# Minibinder mutants against a bacterial PhnB-like protein

The binder covered a stretch of β-sheet on a bacterial PhnB-like domain-containing protein, along with a short helix and neighbouring loops. The strands offered methionine and aromatic side chains interspersed with polar groups, and the loops were rich in proline.

Target sequence: MKLVTNLVFKGECRQAFEFYAKVLGGKLNGMFTFAEAPGDMPIDPSFKDKIMHAWLDVGDQSLMGCDAPPGYQENMGGFSATYHSQDAAETKRVFEALSEGGKVTMPFNATFWSPGFGMFTDRFGTPWMVNTIPRDQR

The starting design was a helical minibinder of 79 residues: MREHLVRVAAGMTDEQVEELYEQLFEKLVRFGVHYLKKEGIPLSERAVERVVRRAERAVRRFRREVRPARRRYRALGLQ

All structures and binding outcomes here were computed, and none was tested by experiment. Each mutant was made from, and compared with, the best design so far, called the parent.

## 1. K27F+H34I

Binder Lys27 hydrogen-bonded to target Asn6, His53 and the backbone of Met52 and Gly65, and packed against Met52 and Cys66. Binder His34 bonded to the target's Pro70 backbone and lay against Gly71 and Tyr72. With K27F+H34I introduced, the predicted verdict for binding was impairment.

The mutant could not be placed reliably on the target. Neither new side chain can make those hydrogen bonds, and a ring at position 27 may have fitted poorly, but the two effects were not separated.

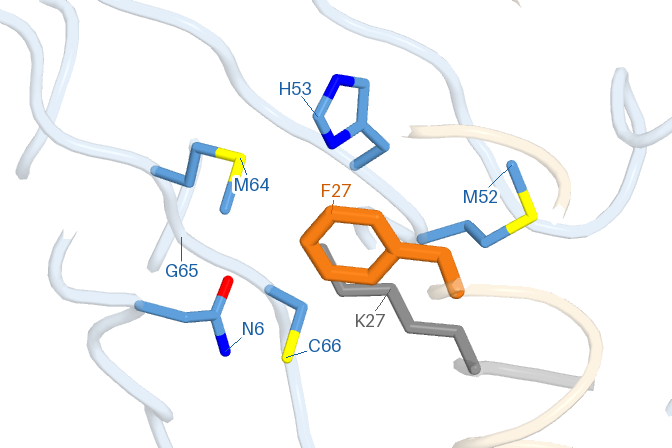
K27F, with the old side chain in gray, the new one in orange and target residues, including Asn6, Met52 and His53, in blue. In every panel, a dashed line is a polar contact in that particular model; a bond that most other predictions lack is treated as absent in the text.

## 2. R2Y+K27S

Binder Arg2 rested on target Pro38, while binder Lys27 made its hydrogen bonds around target Asn6 and His53. Variant R2Y+K27S gave approximate parity in predicted affinity, and the parent was kept.

Tyr2 still touched target Pro38. Ser27 packed against target Met52 and bonded to His53, which also gained a bond from binder Gln23. A small polar residue, helped by its neighbour, may have partly stood in for lysine.

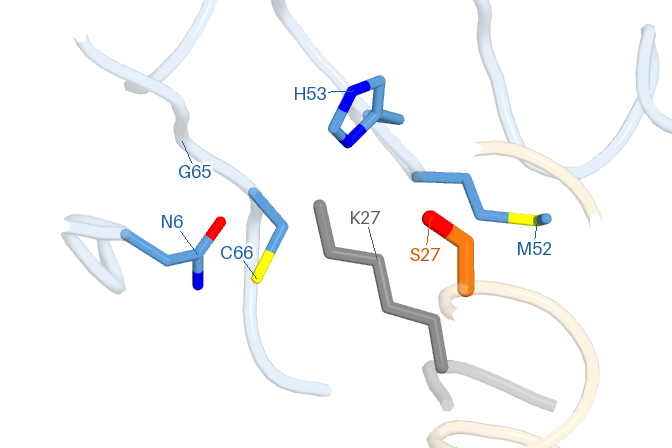
K27S beside target Asn6, Met52, His53, Gly65 and Cys66.

## 3. R2M+L20F

Binder Arg2 touched target Pro38, and Leu20, in the binder's second helix, packed against target Phe32. Computed affinity following R2M+L20F turned out lower.

No dependable binding geometry emerged. A rigid ring may have been too bulky for leucine's place, although a contribution from R2M could not be excluded.

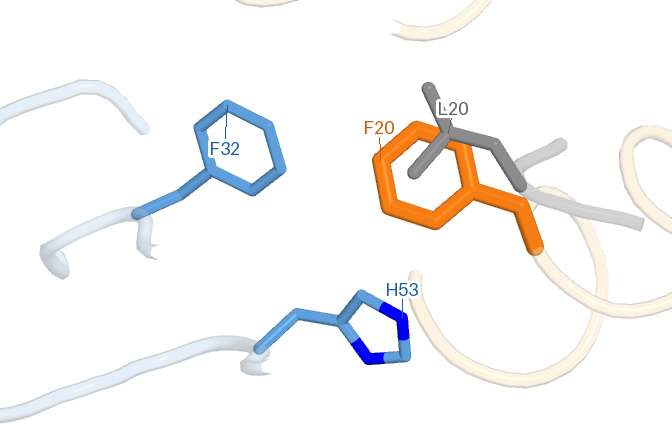
L20F near target Phe32 and His53.

## 4. Q23L

Binder Gln23 lay on His53 and Met64 of the target sheet. In summary, Q23L moved predicted binding in neither direction, and it was not carried forward.

Leu23 kept the contact with target His53 but not Met64. The glutamine amide was apparently dispensable when a side chain of similar size replaced it.

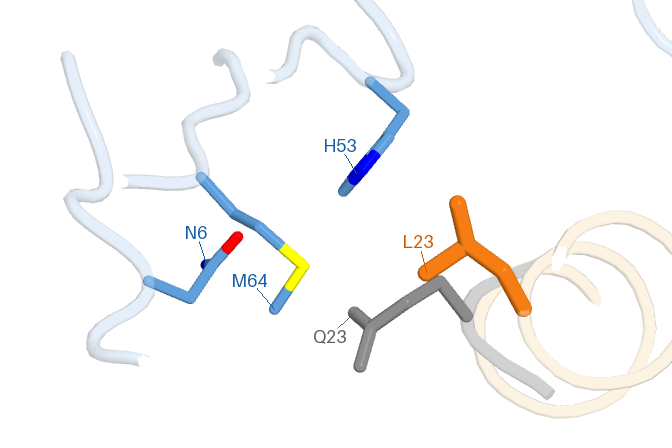
Q23L with target Asn6, His53 and Met64.

## 5. Y35A

Binder Tyr35 leaned on Pro42 in a target loop. What Y35A did to modelled binding was leave it about as it was, so the parent stayed.

Ala35 still reached target Pro42, suggesting that the tyrosine ring had added little.

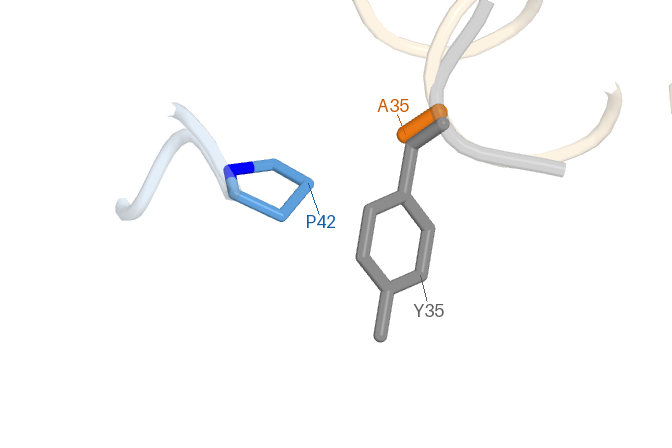
Y35A next to target Pro42.

## 6. Q16N+K27H

Binder Gln16 packed against target Trp55, and binder Lys27 bonded to target Asn6, His53 and nearby backbone. The binder with Q16N+K27H was predicted to underperform the parent.

Its position on the target was uncertain. Both mutants with a ring at position 27 had fared worse while the serine mutant had not, hinting at a site too tight for rings. Each, however, carried a second mutation.

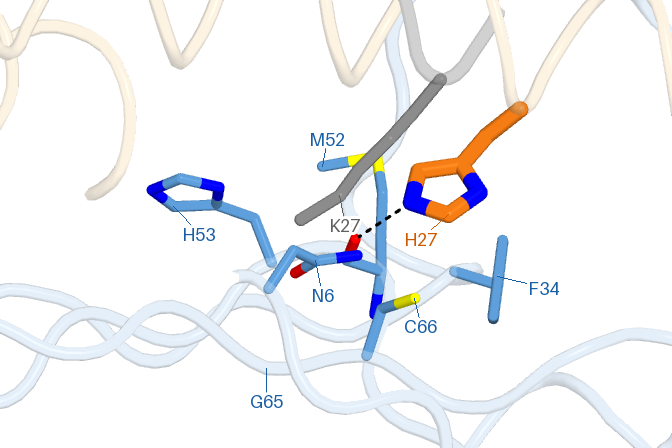
K27H among target Asn6, Phe34, Met52, His53, Gly65 and Cys66.

## 7. L20W

Binder Leu20 sat against Phe32 on a target strand. When L20W was introduced, the computed verdict was impaired binding.

The complex could not be modelled with confidence. This single mutation isolated position 20 and, in line with the phenylalanine mutant, suggested that there was too little room for an aromatic side chain.

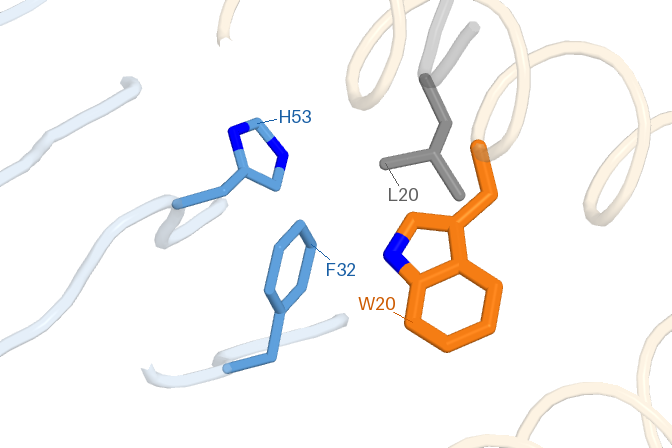
L20W near target Phe32 and His53.

## 8. H4F+Q23Y

Binder His4 touched Glu36 in the target helix, and binder Gln23 touched target His53 and Met64. Variant H4F+Q23Y gave a large loss of predicted affinity.

There was no trustworthy pose from which to read contacts. Tyrosine may have crowded the sheet where leucine had fitted, or phenylalanine may have been a poor neighbour for the acidic target Glu36.

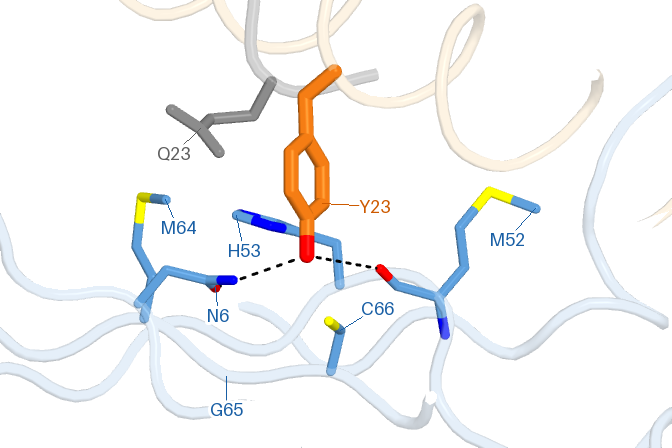
Q23Y with nearby target residues, including Asn6, His53 and Met64.

## 9. M1G+R2T

At the binder's N-terminus, Met1 packed against target Ala35 and Glu36, and Arg2 against target Pro38. Predicted affinity following M1G+R2T turned out higher, and this mutant became the parent.

Gly1 only grazed target Ala35 and Glu36, while Thr2 stayed on target Pro38. Further along, binder Phe31 gained target Met52 and lost Tyr72. Smaller terminal residues may have let the binder settle more easily, but neither mutation could be credited alone.

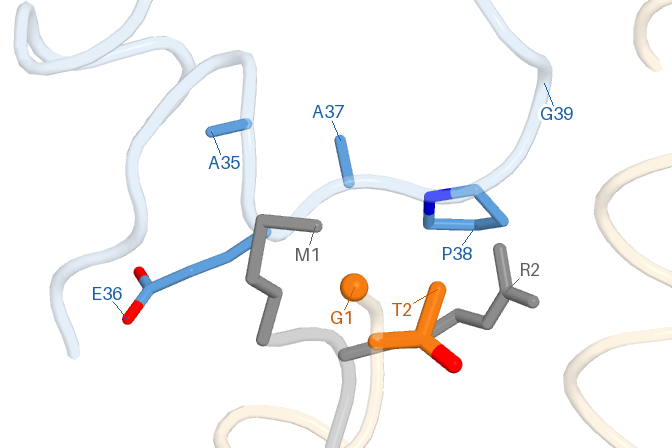
M1G+R2T along target Ala35 through Gly39.

## 10. E19V+A58G

In the new parent, binder Glu19 formed a salt bridge with target Lys2, and Ala58, in the binder's third helix, brushed target Pro38 and Gly39. For E19V+A58G, the direction of predicted binding was downward.

Val19 packed against target Trp55 and Met64, and Gly58 made no consistent contact. The binder shifted, and its Lys27 lost the bond to target Asn6. Removing the salt bridge or loosening a helix with glycine could each have been responsible.

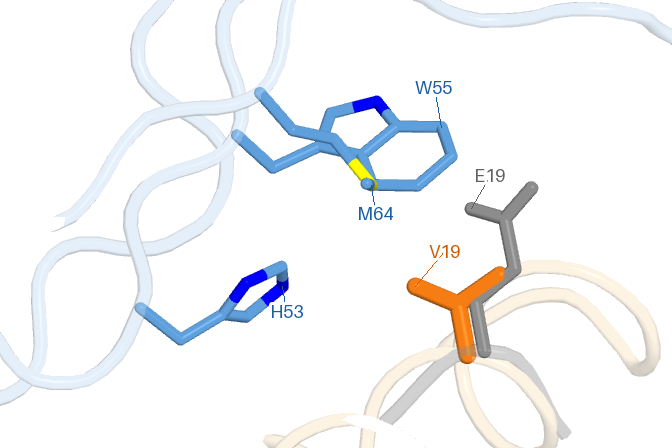
E19V near target His53, Trp55 and Met64, with the old binder laid onto the new pose.

## 11. T2H+L24Y

Binder Thr2 touched target Pro38, and binder Leu24 touched both target Phe32 and Pro38. What T2H+L24Y did to computed binding was weaken it.

His2 remained on target Pro38. Tyr24 reached target Ala37, Pro38, Met41 and Met52 and bonded to the Pro38 backbone. The binder moved, however, and its Lys27 lost the bonds to target Asn6 and His53. The larger residue may have gained local contacts by displacing the helix.

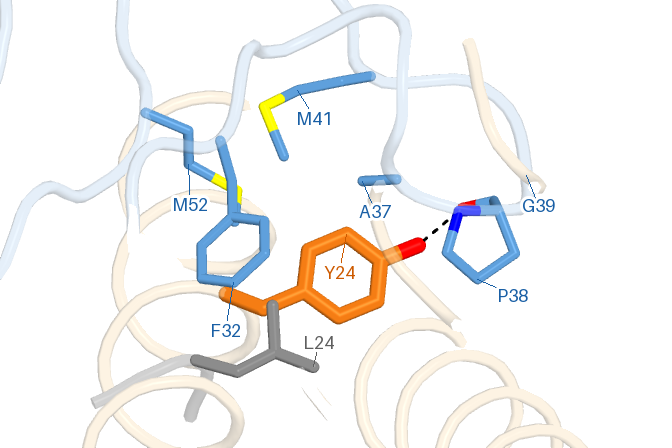
L24Y among target Phe32, Ala37, Pro38, Gly39, Met41 and Met52.

## 12. L5F

Leu5, in the binder's first helix, packed against target Phe32. The binder with L5F underperformed the parent in predicted binding.

Phe5 kept target Phe32 and added Glu36, Pro38 and Met52. Meanwhile binder Leu24 lost target Phe32, and binder Leu28 and Phe31 lost target Met52. The ring seemed to compete for surface that the second helix already covered.

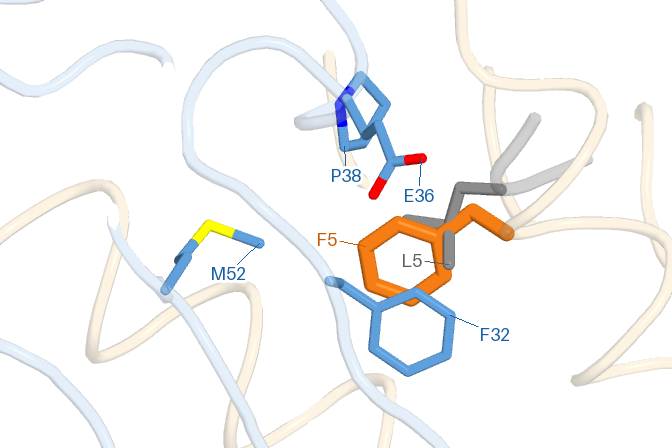
L5F with target Phe32, Glu36, Pro38 and Met52.

## 13. K38E+F62L

Binder Lys38 only skimmed target Tyr72, and binder Phe62 rested on target Pro38. With K38E+F62L introduced, the predicted verdict was improvement, and both mutations were carried forward.

Glu38 made a hydrogen bond with target Tyr72 involving the backbone, and Leu62 kept target Pro38. Binder His4 and Val8 gained packing on target Phe32, and His4 bonded to target Glu36, although binder Leu24 and Leu28 lost contacts. The new bond to Tyr72, or a better fit around the smaller leucine, may have helped.

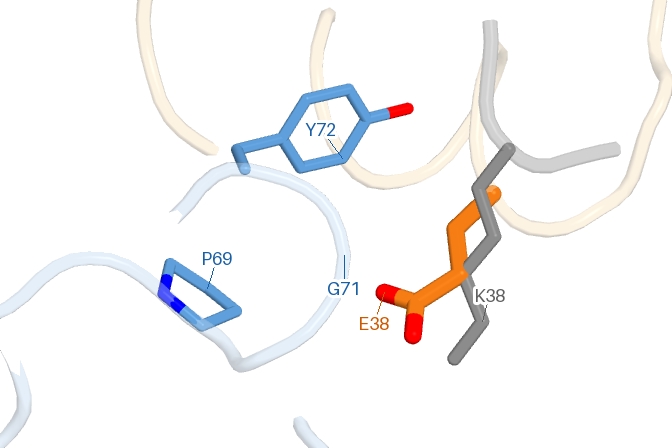
K38E beside target Pro69, Gly71 and Tyr72.

## 14. L20P

In this parent, binder Leu20 lay against target Trp55. Variant L20P showed a large loss in computed affinity.

No reliable bound arrangement was found. Proline lacks the backbone hydrogen that a helix needs, so it probably distorted the binder's main contact helix.

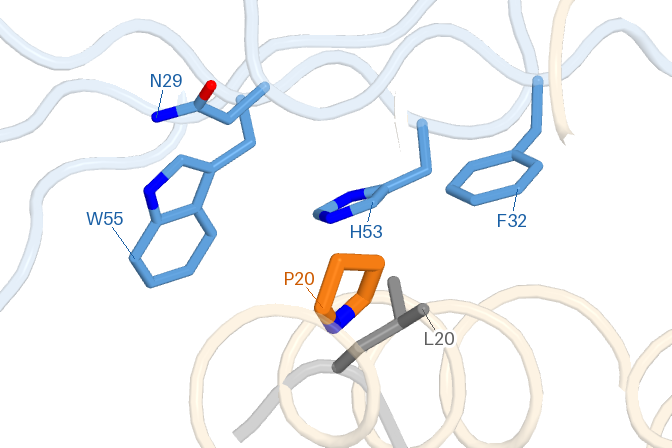
L20P near target Asn29, Phe32, His53 and Trp55.

## 15. R54K

From the third helix, binder Arg54 hydrogen-bonded to the backbone of target Asp40. Modelled affinity following R54K turned out lower.

Lys54 packed against target Met41 instead. Binder Glu38 also lost its bond with target Tyr72, and binder Leu20 left target Trp55. Since the charge was unchanged, arginine's reach or shape may have mattered to how the binder sat.

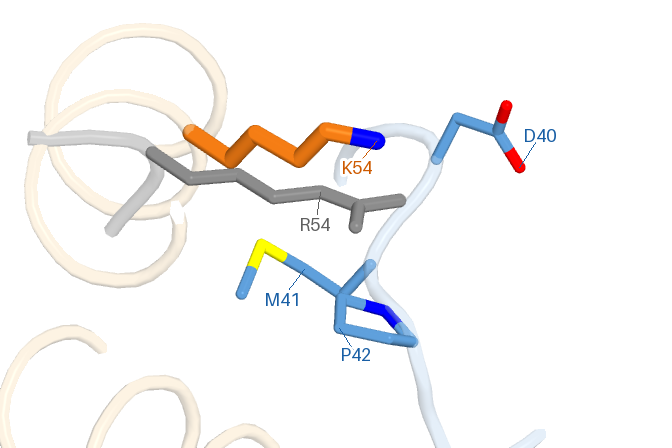
R54K beside target Asp40, Met41 and Pro42.

## 16. H34M

Binder His34 now packed against target Tyr72 and shared a backbone hydrogen bond with it. For H34M, the direction of predicted binding was upward, and the mutant became the parent.

Met34 packed against target Pro69 and Tyr72. Binder Glu38 gained packing on that tyrosine, and binder Leu24 on target Met52. A flexible nonpolar chain probably suited the loop's rings. Binder Arg54 lost its bond to target Asp40 here too, so that bond alone was unlikely to explain R54K.

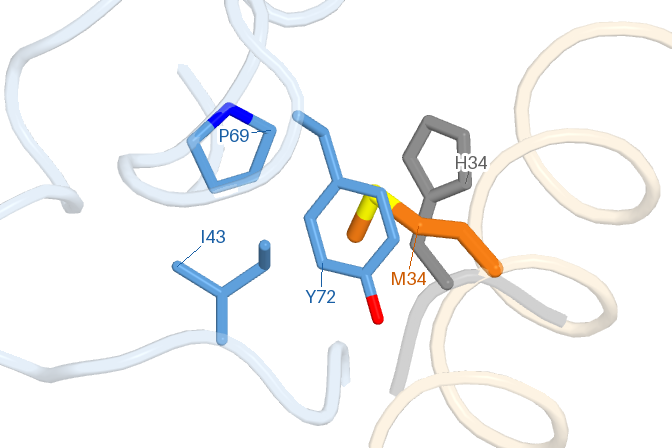
H34M with target Ile43, Pro69 and Tyr72.

## 17. Q79P

Gln79, at the binder's C-terminus, had no persistent contact with the target. What Q79P did to predicted binding was leave it essentially as it was, and the parent was retained.

Pro79 made no lasting contact either, as expected for a position outside the interface.

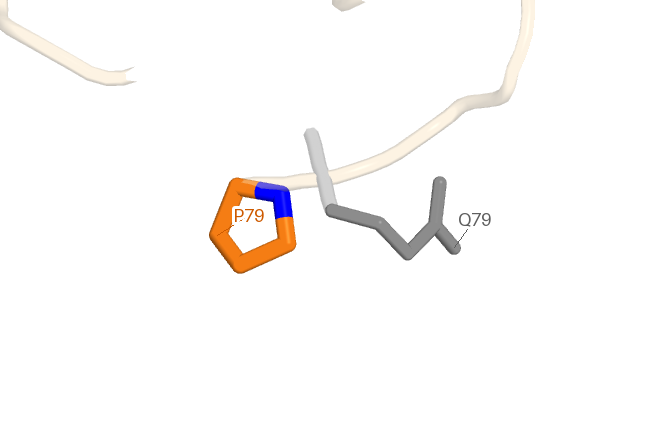
Q79P, with the old binder laid onto the new pose and no target residue close enough to draw.

## What the predictions favored

The best design was mutant 16, which carried M1G+R2T+H34M+K38E+F62L. It had a confidently modelled interface and was predicted to bind far better than the start.

Final sequence: GTEHLVRVAAGMTDEQVEELYEQLFEKLVRFGVMYLKEEGIPLSERAVERVVRRAERAVRRLRREVRPARRRYRALGLQ

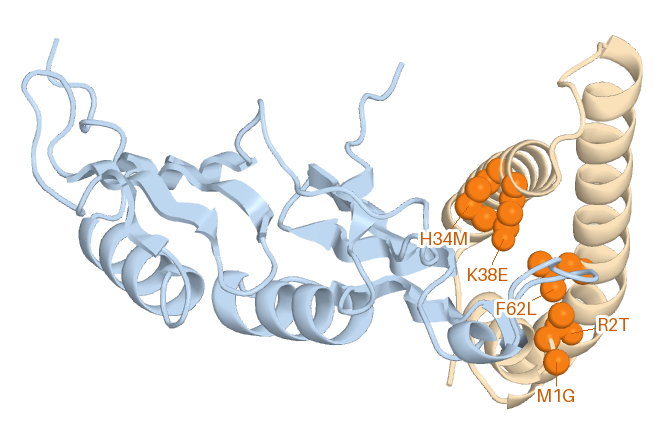
The final complex, with the target in pale blue, the binder in pale orange and the side chains that differ from the start as orange spheres.

The binder's second helix carried most of the interface. Over the target sheet, the predictions favored leucine at position 20 against target Trp55, a medium-sized residue at 23, and leucine at 24 against target Met52 and His53. Position 27 suited a slender hydrogen-bond donor: lysine reached target Asn6, His53 and Gly65, and serine was tolerated in a double mutant. The best design also kept Glu19 paired with target Lys2, and Phe31 against target Phe34, Met41, Met52 and Cys66, although position 31 was never varied.

Around the target loops, the predictions favored methionine at binder position 34 and arginine over lysine at 54. Small residues at 1 and 2 were favored as a pair, as was glutamate at 38 with leucine at 62. Positions 35 and 79 tolerated the changes tried.

The predictions argued against proline within the second helix and aromatic residues at binder positions 5 and 20. Less certainly, since the evidence came from double mutants, they disfavored rings at 23, 24 and 27. A larger side chain that touched more of the target brought no predicted benefit when its neighbours lost their own contacts.